The target is a DUF2591 domain-containing protein from Photorhabdus, possibly just one domain of it. Its sequence is: MTACIHAELMMQYAQDALRTDEPWELWECEYEKGEGFSTLMYHPSWFEGVIYRRKPEMITVGTVSFPKPVDYELDYGVGYFYPNLHSRGGDRHCEHFWSGNEIDCSLLKIGFIHLTKEAAQQHCDALIKISKGEF

The binder is a 121-residue nanobody, numbered sequentially along the chain, which starts as: QVQLQESGGGLVQPGGSLRLSCAASGRLSSDYYMSWFRQAPGKEREFVAVASEGGRNKFYADSVQGRFTVSRDDAKNTVYLQMNSLKPEDTAVYYCAILPPSYNSPRLYYWGQGTQVTVSS

Backbone model:
Amino acid sequence: MTACIHAELMMQYAQDALRTDEPWELWECEYEKGEGFSTLMYHPSWFEGVIYRRKPEMITVGTVSFPKPVDYELDYGVGYFYPNLHSRGGDRHCEHFWSGNEIDCSLLKIGFIHLTKEAAQQHCDALIKISKGEF
Amino acid sequence: QVQLQESGGGLVQPGGSLRLSCAASGRLSSDYYMSWFRQAPGKEREFVAVASEGGRNKFYADSVQGRFTVSRDDAKNTVYLQMNSLKPEDTAVYYCAILPPSYNSPRLYYWGQGTQVTVSS
Repeated sequence: MTACIHAELMMQYAQDALRTDEPWELWECEYEKGEGFSTLMYHPSWFEGVIYRRKPEMITVGTVSFPKPVDYELDYGVGYFYPNLHSRGGDRHCEHFWSGNEIDCSLLKIGFIHLTKEAAQQHCDALIKISKGEF
Repeated sequence: QVQLQESGGGLVQPGGSLRLSCAASGRLSSDYYMSWFRQAPGKEREFVAVASEGGRNKFYADSVQGRFTVSRDDAKNTVYLQMNSLKPEDTAVYYCAILPPSYNSPRLYYWGQGTQVTVSS
């Protein structure tokens, strides 16, 4: 016998349910590949074909917000993203892999590490607004 | 359910080459990583290589850098590991793994069953 495919997510959801009576509002899912994620409306049914994930905690500076950066060291080989404020290609993020080197640790120390490109892009957009005095 | 099936393992002499394949089936989100790990007898499983979606970025453990190449065919949801200049120390069960995007649980891998690679005279 093997564990349910969503077992670890179910455990995280249960921990959220101990802290709020609407734990689904902290979670999102994607029903069809490429459709994007949307916030849950009720306790999930944990369908095997659906991708579930917890939404990020947000940091707010004035009127701008961005997802809370990772504040712990990642495992070797884990991919991550950070804001790219001066991209020649127009990208608002860079992708890197954790090896524990000086660059990885420096990005962690300054609060630049994210686990999704969307989070890094939102952080980049917030930093640009702050630089322009729009906060 | 995501299922992963590795193939291409076997017995090879030192200095030889092998090419591993791993096909993923089932429902996957966008922006997932496909990785290779390995586990030698009596040792913990260790990272070998990873490729981002579309093969845009790749990363290798120091022990295999320059000898192994990871690649992807996203139309087939398949990841490959080309292993050249094989050494006895590369002997292990090689596992394919998928890491979907996650904000809070970066270790939520889907694992294959593994394929044995043996480098021996």

The site on the target includes an aromatic patch around Tyr76 and Phe97, with acidic Glu95 beside it. It extends to a mixed surface formed by Arg53, Pro56, Leu115 and Thr116, and to a helix carrying Glu8 and Gln12. All structures and outcomes here are computed predictions, untested by experiment. Each variant is built on, and compared with, the best design so far, called the baseline.

The predicted verdict on Arg27→Asp/Asn57→Tyr/Phe59→Leu is strongly detrimental. In the baseline, Arg27 in CDR1 hydrogen-bonds to the target's backbone around Tyr31 and Gly49. In CDR2, Asn57 hydrogen-bonds to target Glu95, and Phe59 lies against the aromatic patch. Reversing a charge, enlarging an amide and removing a ring could each hurt, but the variant cannot be placed reliably on the target, so its new contacts are unknown.

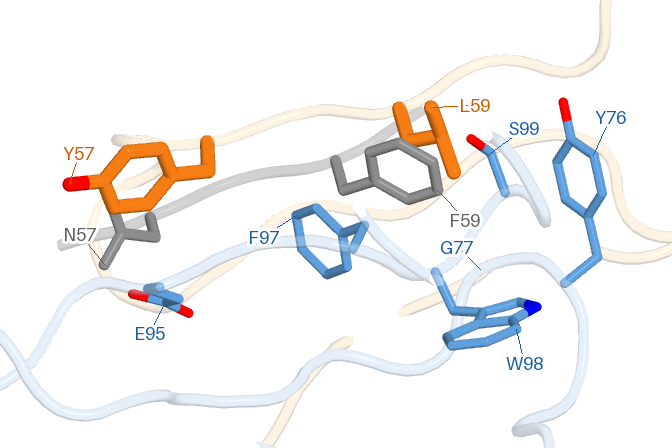
Phe59→Leu and Asn57→Tyr near target Tyr76, Glu95 and Phe97, with old side chains gray, new ones orange and target residues blue. These views use one predicted model apiece and draw its polar contacts as dashes; the description keeps to bonds found in a majority of the models.

Here is the call for Arg56→Lys/Phe59→Val/Arg107→Tyr: predicted binding is sharply down. Binder Arg56 and Arg107 form salt bridges with target Glu95 and Asp75, respectively. No dependable complex emerges after the swaps. Valine may be too short to cover the aromatic patch, though its effect is not isolated.

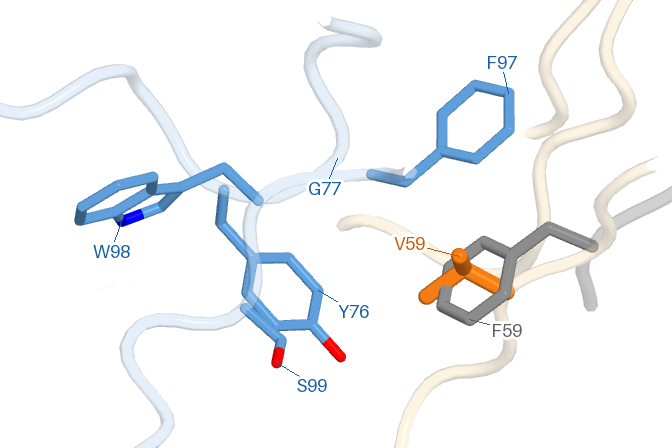
Phe59→Val beside target Tyr76, Gly77 and Phe97.

What Asn57→Phe/Phe59→Tyr/Ser105→Thr does to modelled binding is weaken it greatly. Binder Ser105 originally hydrogen-bonds to target Gln12, and the new arrangement is uncertain. The swaps at 59 and 105 are chemically modest, whereas phenylalanine at 57 has no polar group to offer target Glu95, making it a plausible culprit.

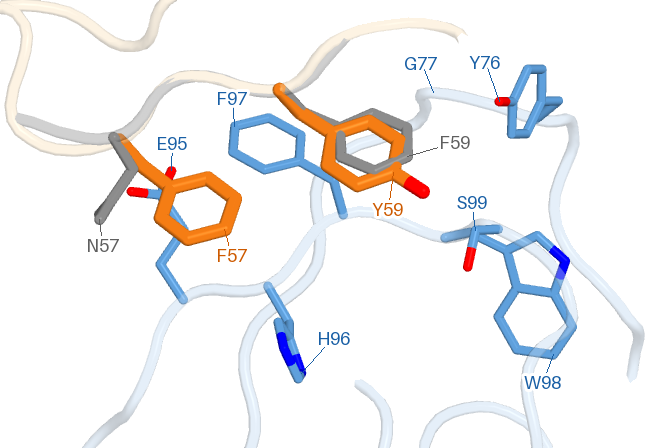
Phe59→Tyr and Asn57→Phe overlaid on the baseline pose, near target Tyr76, Glu95 and Phe97.

Computed binding strength for Arg27→Lys/Ser29→Met/Tyr103→Val seems far lower than for the baseline. Binder Ser29 normally rests on target Ile51, while Tyr103 in CDR3 lies across target Arg53, Pro56 and Thr116. The variant finds no clear seat. Lysine keeps arginine's charge but may not reproduce its spread of hydrogen bonds, and valine has much less reach than tyrosine.

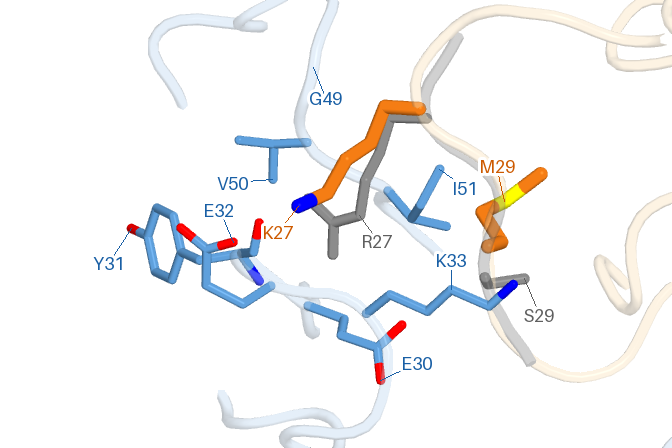
Arg27→Lys and Ser29→Met overlaid on the baseline pose, near target Tyr31, Glu32, Gly49 and Ile51.

With Gly55→Ser/Arg107→Leu/Leu108→Arg, the binder is predicted to be tighter, and this becomes the baseline. Position 107 trades its salt bridge to target Asp75 for hydrophobic contact with target Val78. At 108, a leucine lying against target Glu8 becomes an arginine that forms a salt bridge with it, apparently a better match for an acid. Position 55 makes no lasting target contact in either form.

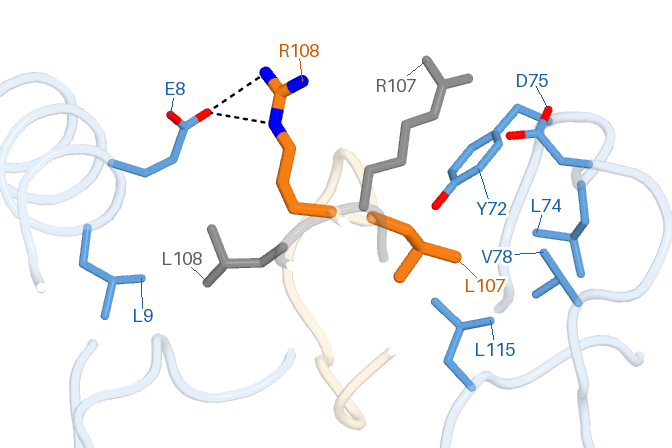
Arg107→Leu and Leu108→Arg with target Glu8, Asp75 and Val78.

Ser29→Val/Tyr33→Asp/Tyr103→His is computed to be highly detrimental. Binder Tyr33 nestles against target Gly79 and Phe97 and hydrogen-bonds to target Glu95. Aspartate would remove that ring and bring a negative charge near another. Repulsion is a reasonable guess, but the variant's placement is unresolved and the other swaps may contribute.

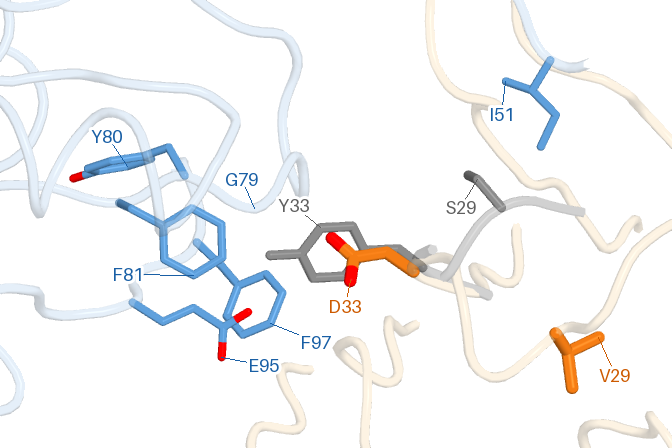
Tyr33→Asp and Ser29→Val overlaid on the baseline pose, near target Ile51, Glu95 and Phe97.

For Tyr103→Leu/Leu107→Phe/Arg108→Ala, the call is that expected binding is down. Leu103 only grazes target Leu115, giving up the tyrosine's broad contact. Phe107 fails to keep hold of target Val78, and Ala108 loses the salt bridge to target Glu8. Each loss could help loosen CDR3.

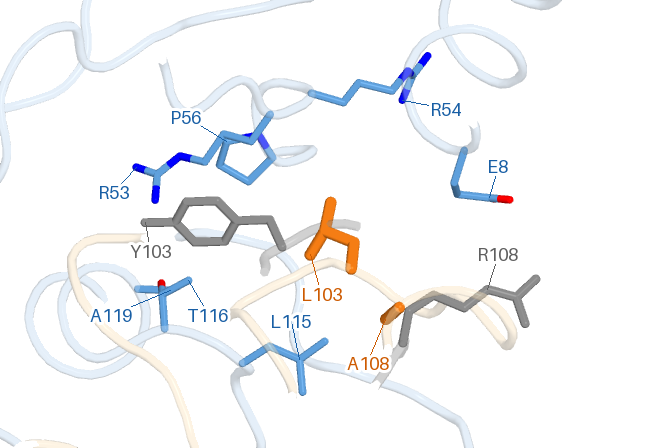
Tyr103→Leu and Arg108→Ala with target Glu8, Arg53, Pro56 and Leu115.

What Val50→Pro/Ser102→Leu/Ser105→Ala does to predicted binding is weaken it severely. Binder Val50 touches target Phe97, while the serines only skim the target, Ser102 at its Leu115 and Ser105 at its Gln12 and Tyr72. No trustworthy binding geometry remains. Proline lacks a backbone NH and may distort the strand carrying position 50.

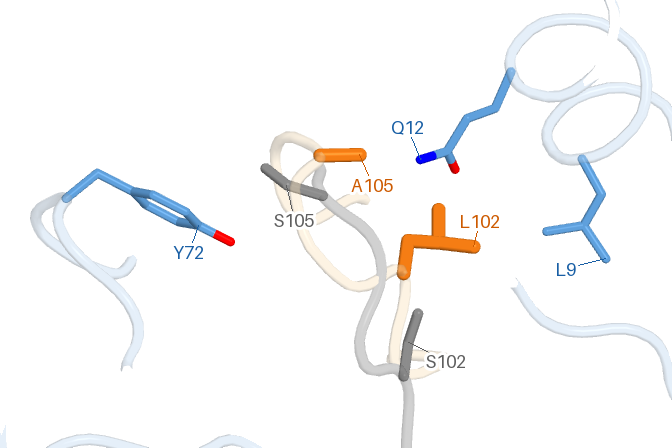
Ser105→Ala and Ser102→Leu near target Leu9, Gln12 and Tyr72.

Modelled binding for Phe59→Tyr/Ser102→Ile/Tyr109→Arg looks much weaker than for the baseline. Binder Ser102 and Tyr109 make only glancing contact, with target Leu115 and Val78, and the variant's own contacts cannot be read with confidence. Phe59→Tyr has now appeared in two large setbacks, hinting that the aromatic patch dislikes the added hydroxyl, although other swaps accompany it both times.

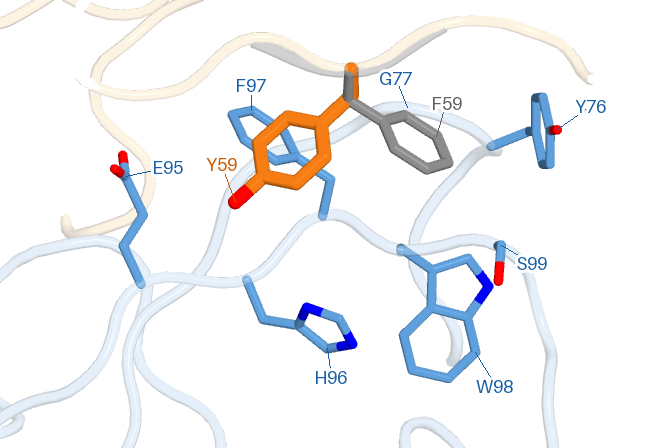
Phe59→Tyr overlaid on the baseline pose, beside target Tyr76, Gly77 and Phe97.

With Tyr33→Ile/Leu99→Phe/Tyr103→Arg, the binder is expected to be far looser. The swaps remove both well-seated tyrosines and enlarge Leu99, which touches target Val78. Isoleucine cannot supply the hydrogen bond to target Glu95, and Arg103 might be repelled by target Arg53. Without a reliable complex, both ideas remain conjecture.

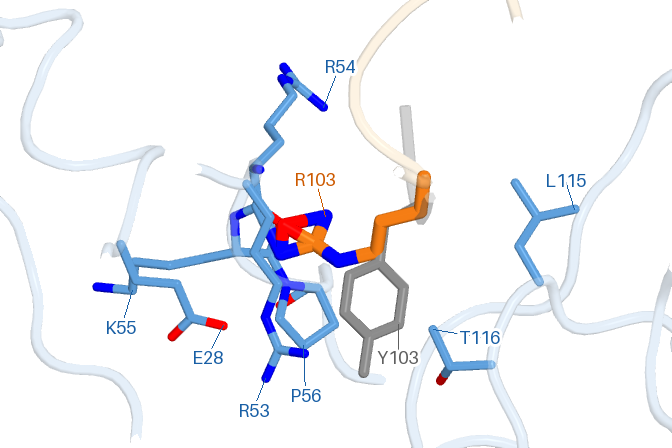
Tyr103→Arg among target Arg53, Pro56 and Thr116.

The predicted verdict on Leu99→Arg/Tyr103→Asn/Ser105→Thr is beneficial, and all three swaps carry forward. Arg99 exchanges contact with target Val78 for a hydrogen bond to the backbone of target Gly79. Asn103 stays against target Pro56 and Thr116, hydrogen-bonding to the latter, while Thr105 settles onto target Tyr72. The binder's framework residues Ala61 and Asp62 also regain contact with target Tyr76. Well-placed polar groups may be making up for the missing ring.

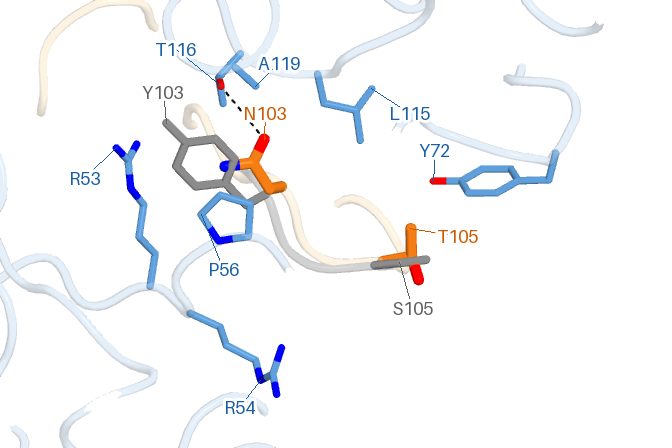
Tyr103→Asn and Ser105→Thr with target Pro56, Tyr72 and Thr116.

Here is the call for Asn103→Tyr/Asn104→Asp/Arg108→Gly: computed binding is down. The restored tyrosine makes broad contact and hydrogen-bonds to target Arg53. However, position 104 loses its hydrogen bond to target Gln12 and its contact with target Arg54, and Gly108 cannot pair with target Glu8. Binder Ala61 and Leu107 lose contacts too. These losses probably outweigh whatever the tyrosine adds.

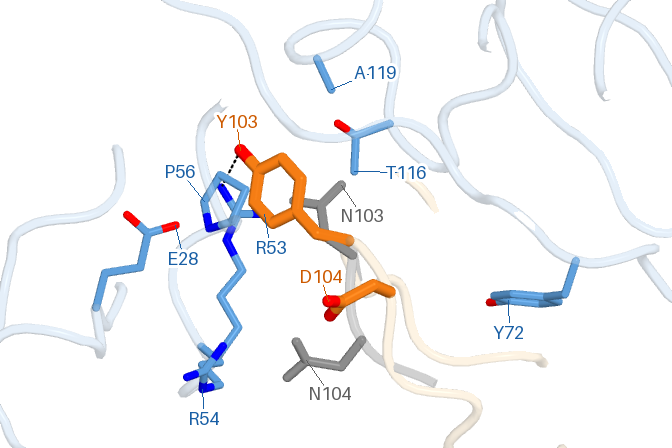
Asn103→Tyr and Asn104→Asp with target Arg53, Arg54, Pro56 and Tyr72.

The modelled effect of Asn57→Phe/Asn103→Ser/Asn104→Gln is to weaken binding drastically. These asparagines hydrogen-bond to target Glu95, Thr116 and Gln12, respectively, and the variant has no convincing fit. Phenylalanine again removes the polar group at 57, while serine and glutamine may have unsuitable lengths to preserve the other bonds.

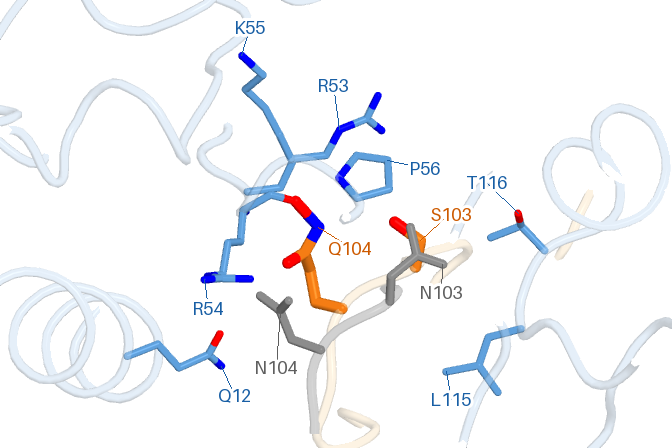
Asn104→Gln and Asn103→Ser near target Gln12, Arg54 and Thr116.

Predicted binding strength for Leu28→Tyr/Thr105→Phe/Leu107→Ser seems about level with the baseline, so the swaps are not kept. Tyr28 reaches target Ile5, Phe105 stays on target Tyr72, and Ser107 lets go of target Val78 and Leu115. Elsewhere, binder Glu53 gains a salt bridge to target Lys33, while binder Asp31 loses its bridge to target Lys117 and framework contacts with target Tyr76 slip. Gains and losses appear to cancel.

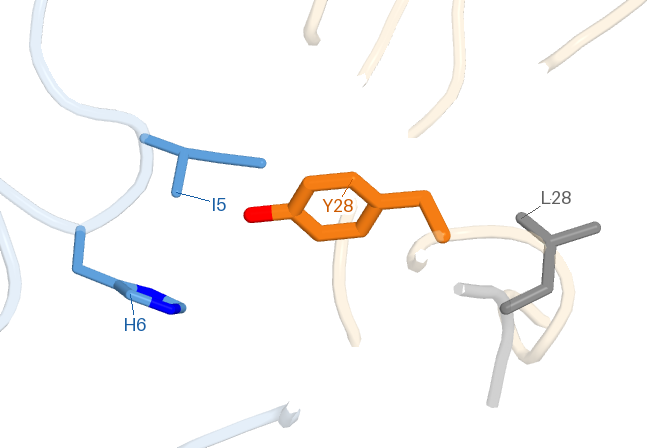
Leu28→Tyr beside target Ile5 and His6.

With Leu28→Ile/Pro101→Leu/Asn103→Tyr, the binder is predicted to be tighter, and the swaps are kept. Where proline only brushed the surface, Leu101 sits against target Phe81 and Thr116, and its backbone hydrogen-bonds to target Arg53. Tyr103 spreads over target Pro56, Thr116 and Ala119, hydrogen-bonding to the target's His114 and Leu115 backbone. Position 28 remains marginal. Replacing proline may let the loop seat the tyrosine differently, this time with binder Asn104 and Arg108 intact, though no swap can take sole credit.

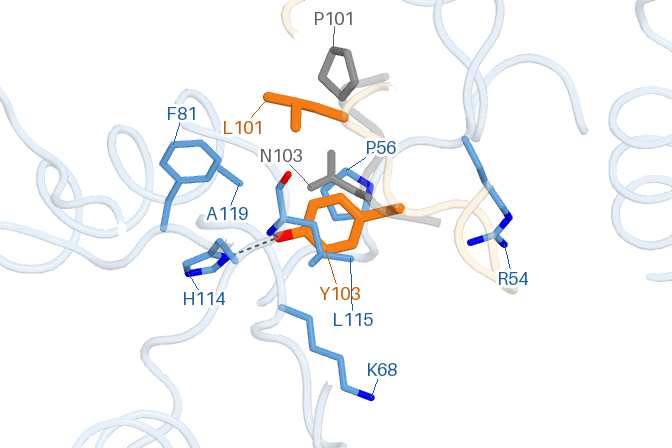
Asn103→Tyr and Pro101→Leu with target Pro56, Phe81, His114 and Leu115.

That variant is the best overall, with predicted binding far better than the start and a confidently modelled interface. It carries Leu28→Ile/Gly55→Ser/Leu99→Arg/Pro101→Leu/Ser105→Thr/Arg107→Leu/Leu108→Arg, with position 103 back at its original tyrosine.

Its sequence is: QVQLQESGGGLVQPGGSLRLSCAASGRISSDYYMSWFRQAPGKEREFVAVASEGSRNKFYADSVQGRFTVSRDDAKNTVYLQMNSLKPEDTAVYYCAIRPLSYNTPLRYYWGQGTQVTVSS

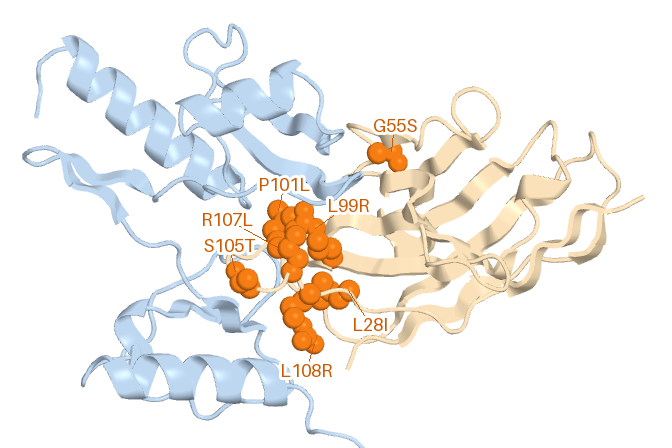
The whole final complex, with the target pale blue, the binder pale orange and side chains that differ from the start as orange spheres.

The predictions favor a binder that preserves its main CDR1 and CDR2 contacts: the Phe59 ring and compact Val50 on the aromatic patch, Tyr33 and Asn57 as hydrogen-bond donors to target Glu95, and Arg27 reaching the target's backbone. In CDR3, they favor leucines at 101 and 107 for target Phe81 and Val78, arginine at 99 for the backbone of target Gly79, asparagine at 104 for target Gln12, and arginine at 108 for target Glu8. Position 103 seems to want a side chain that can both fit closely and hydrogen-bond, with tyrosine or asparagine serving depending on its neighbors.

Because the swaps come in groups, the cautions are inferences. The predictions argue against replacing Phe59 or Tyr33, putting a bulky ring at 57 or proline at 50, and stripping away the positive side chain at 108.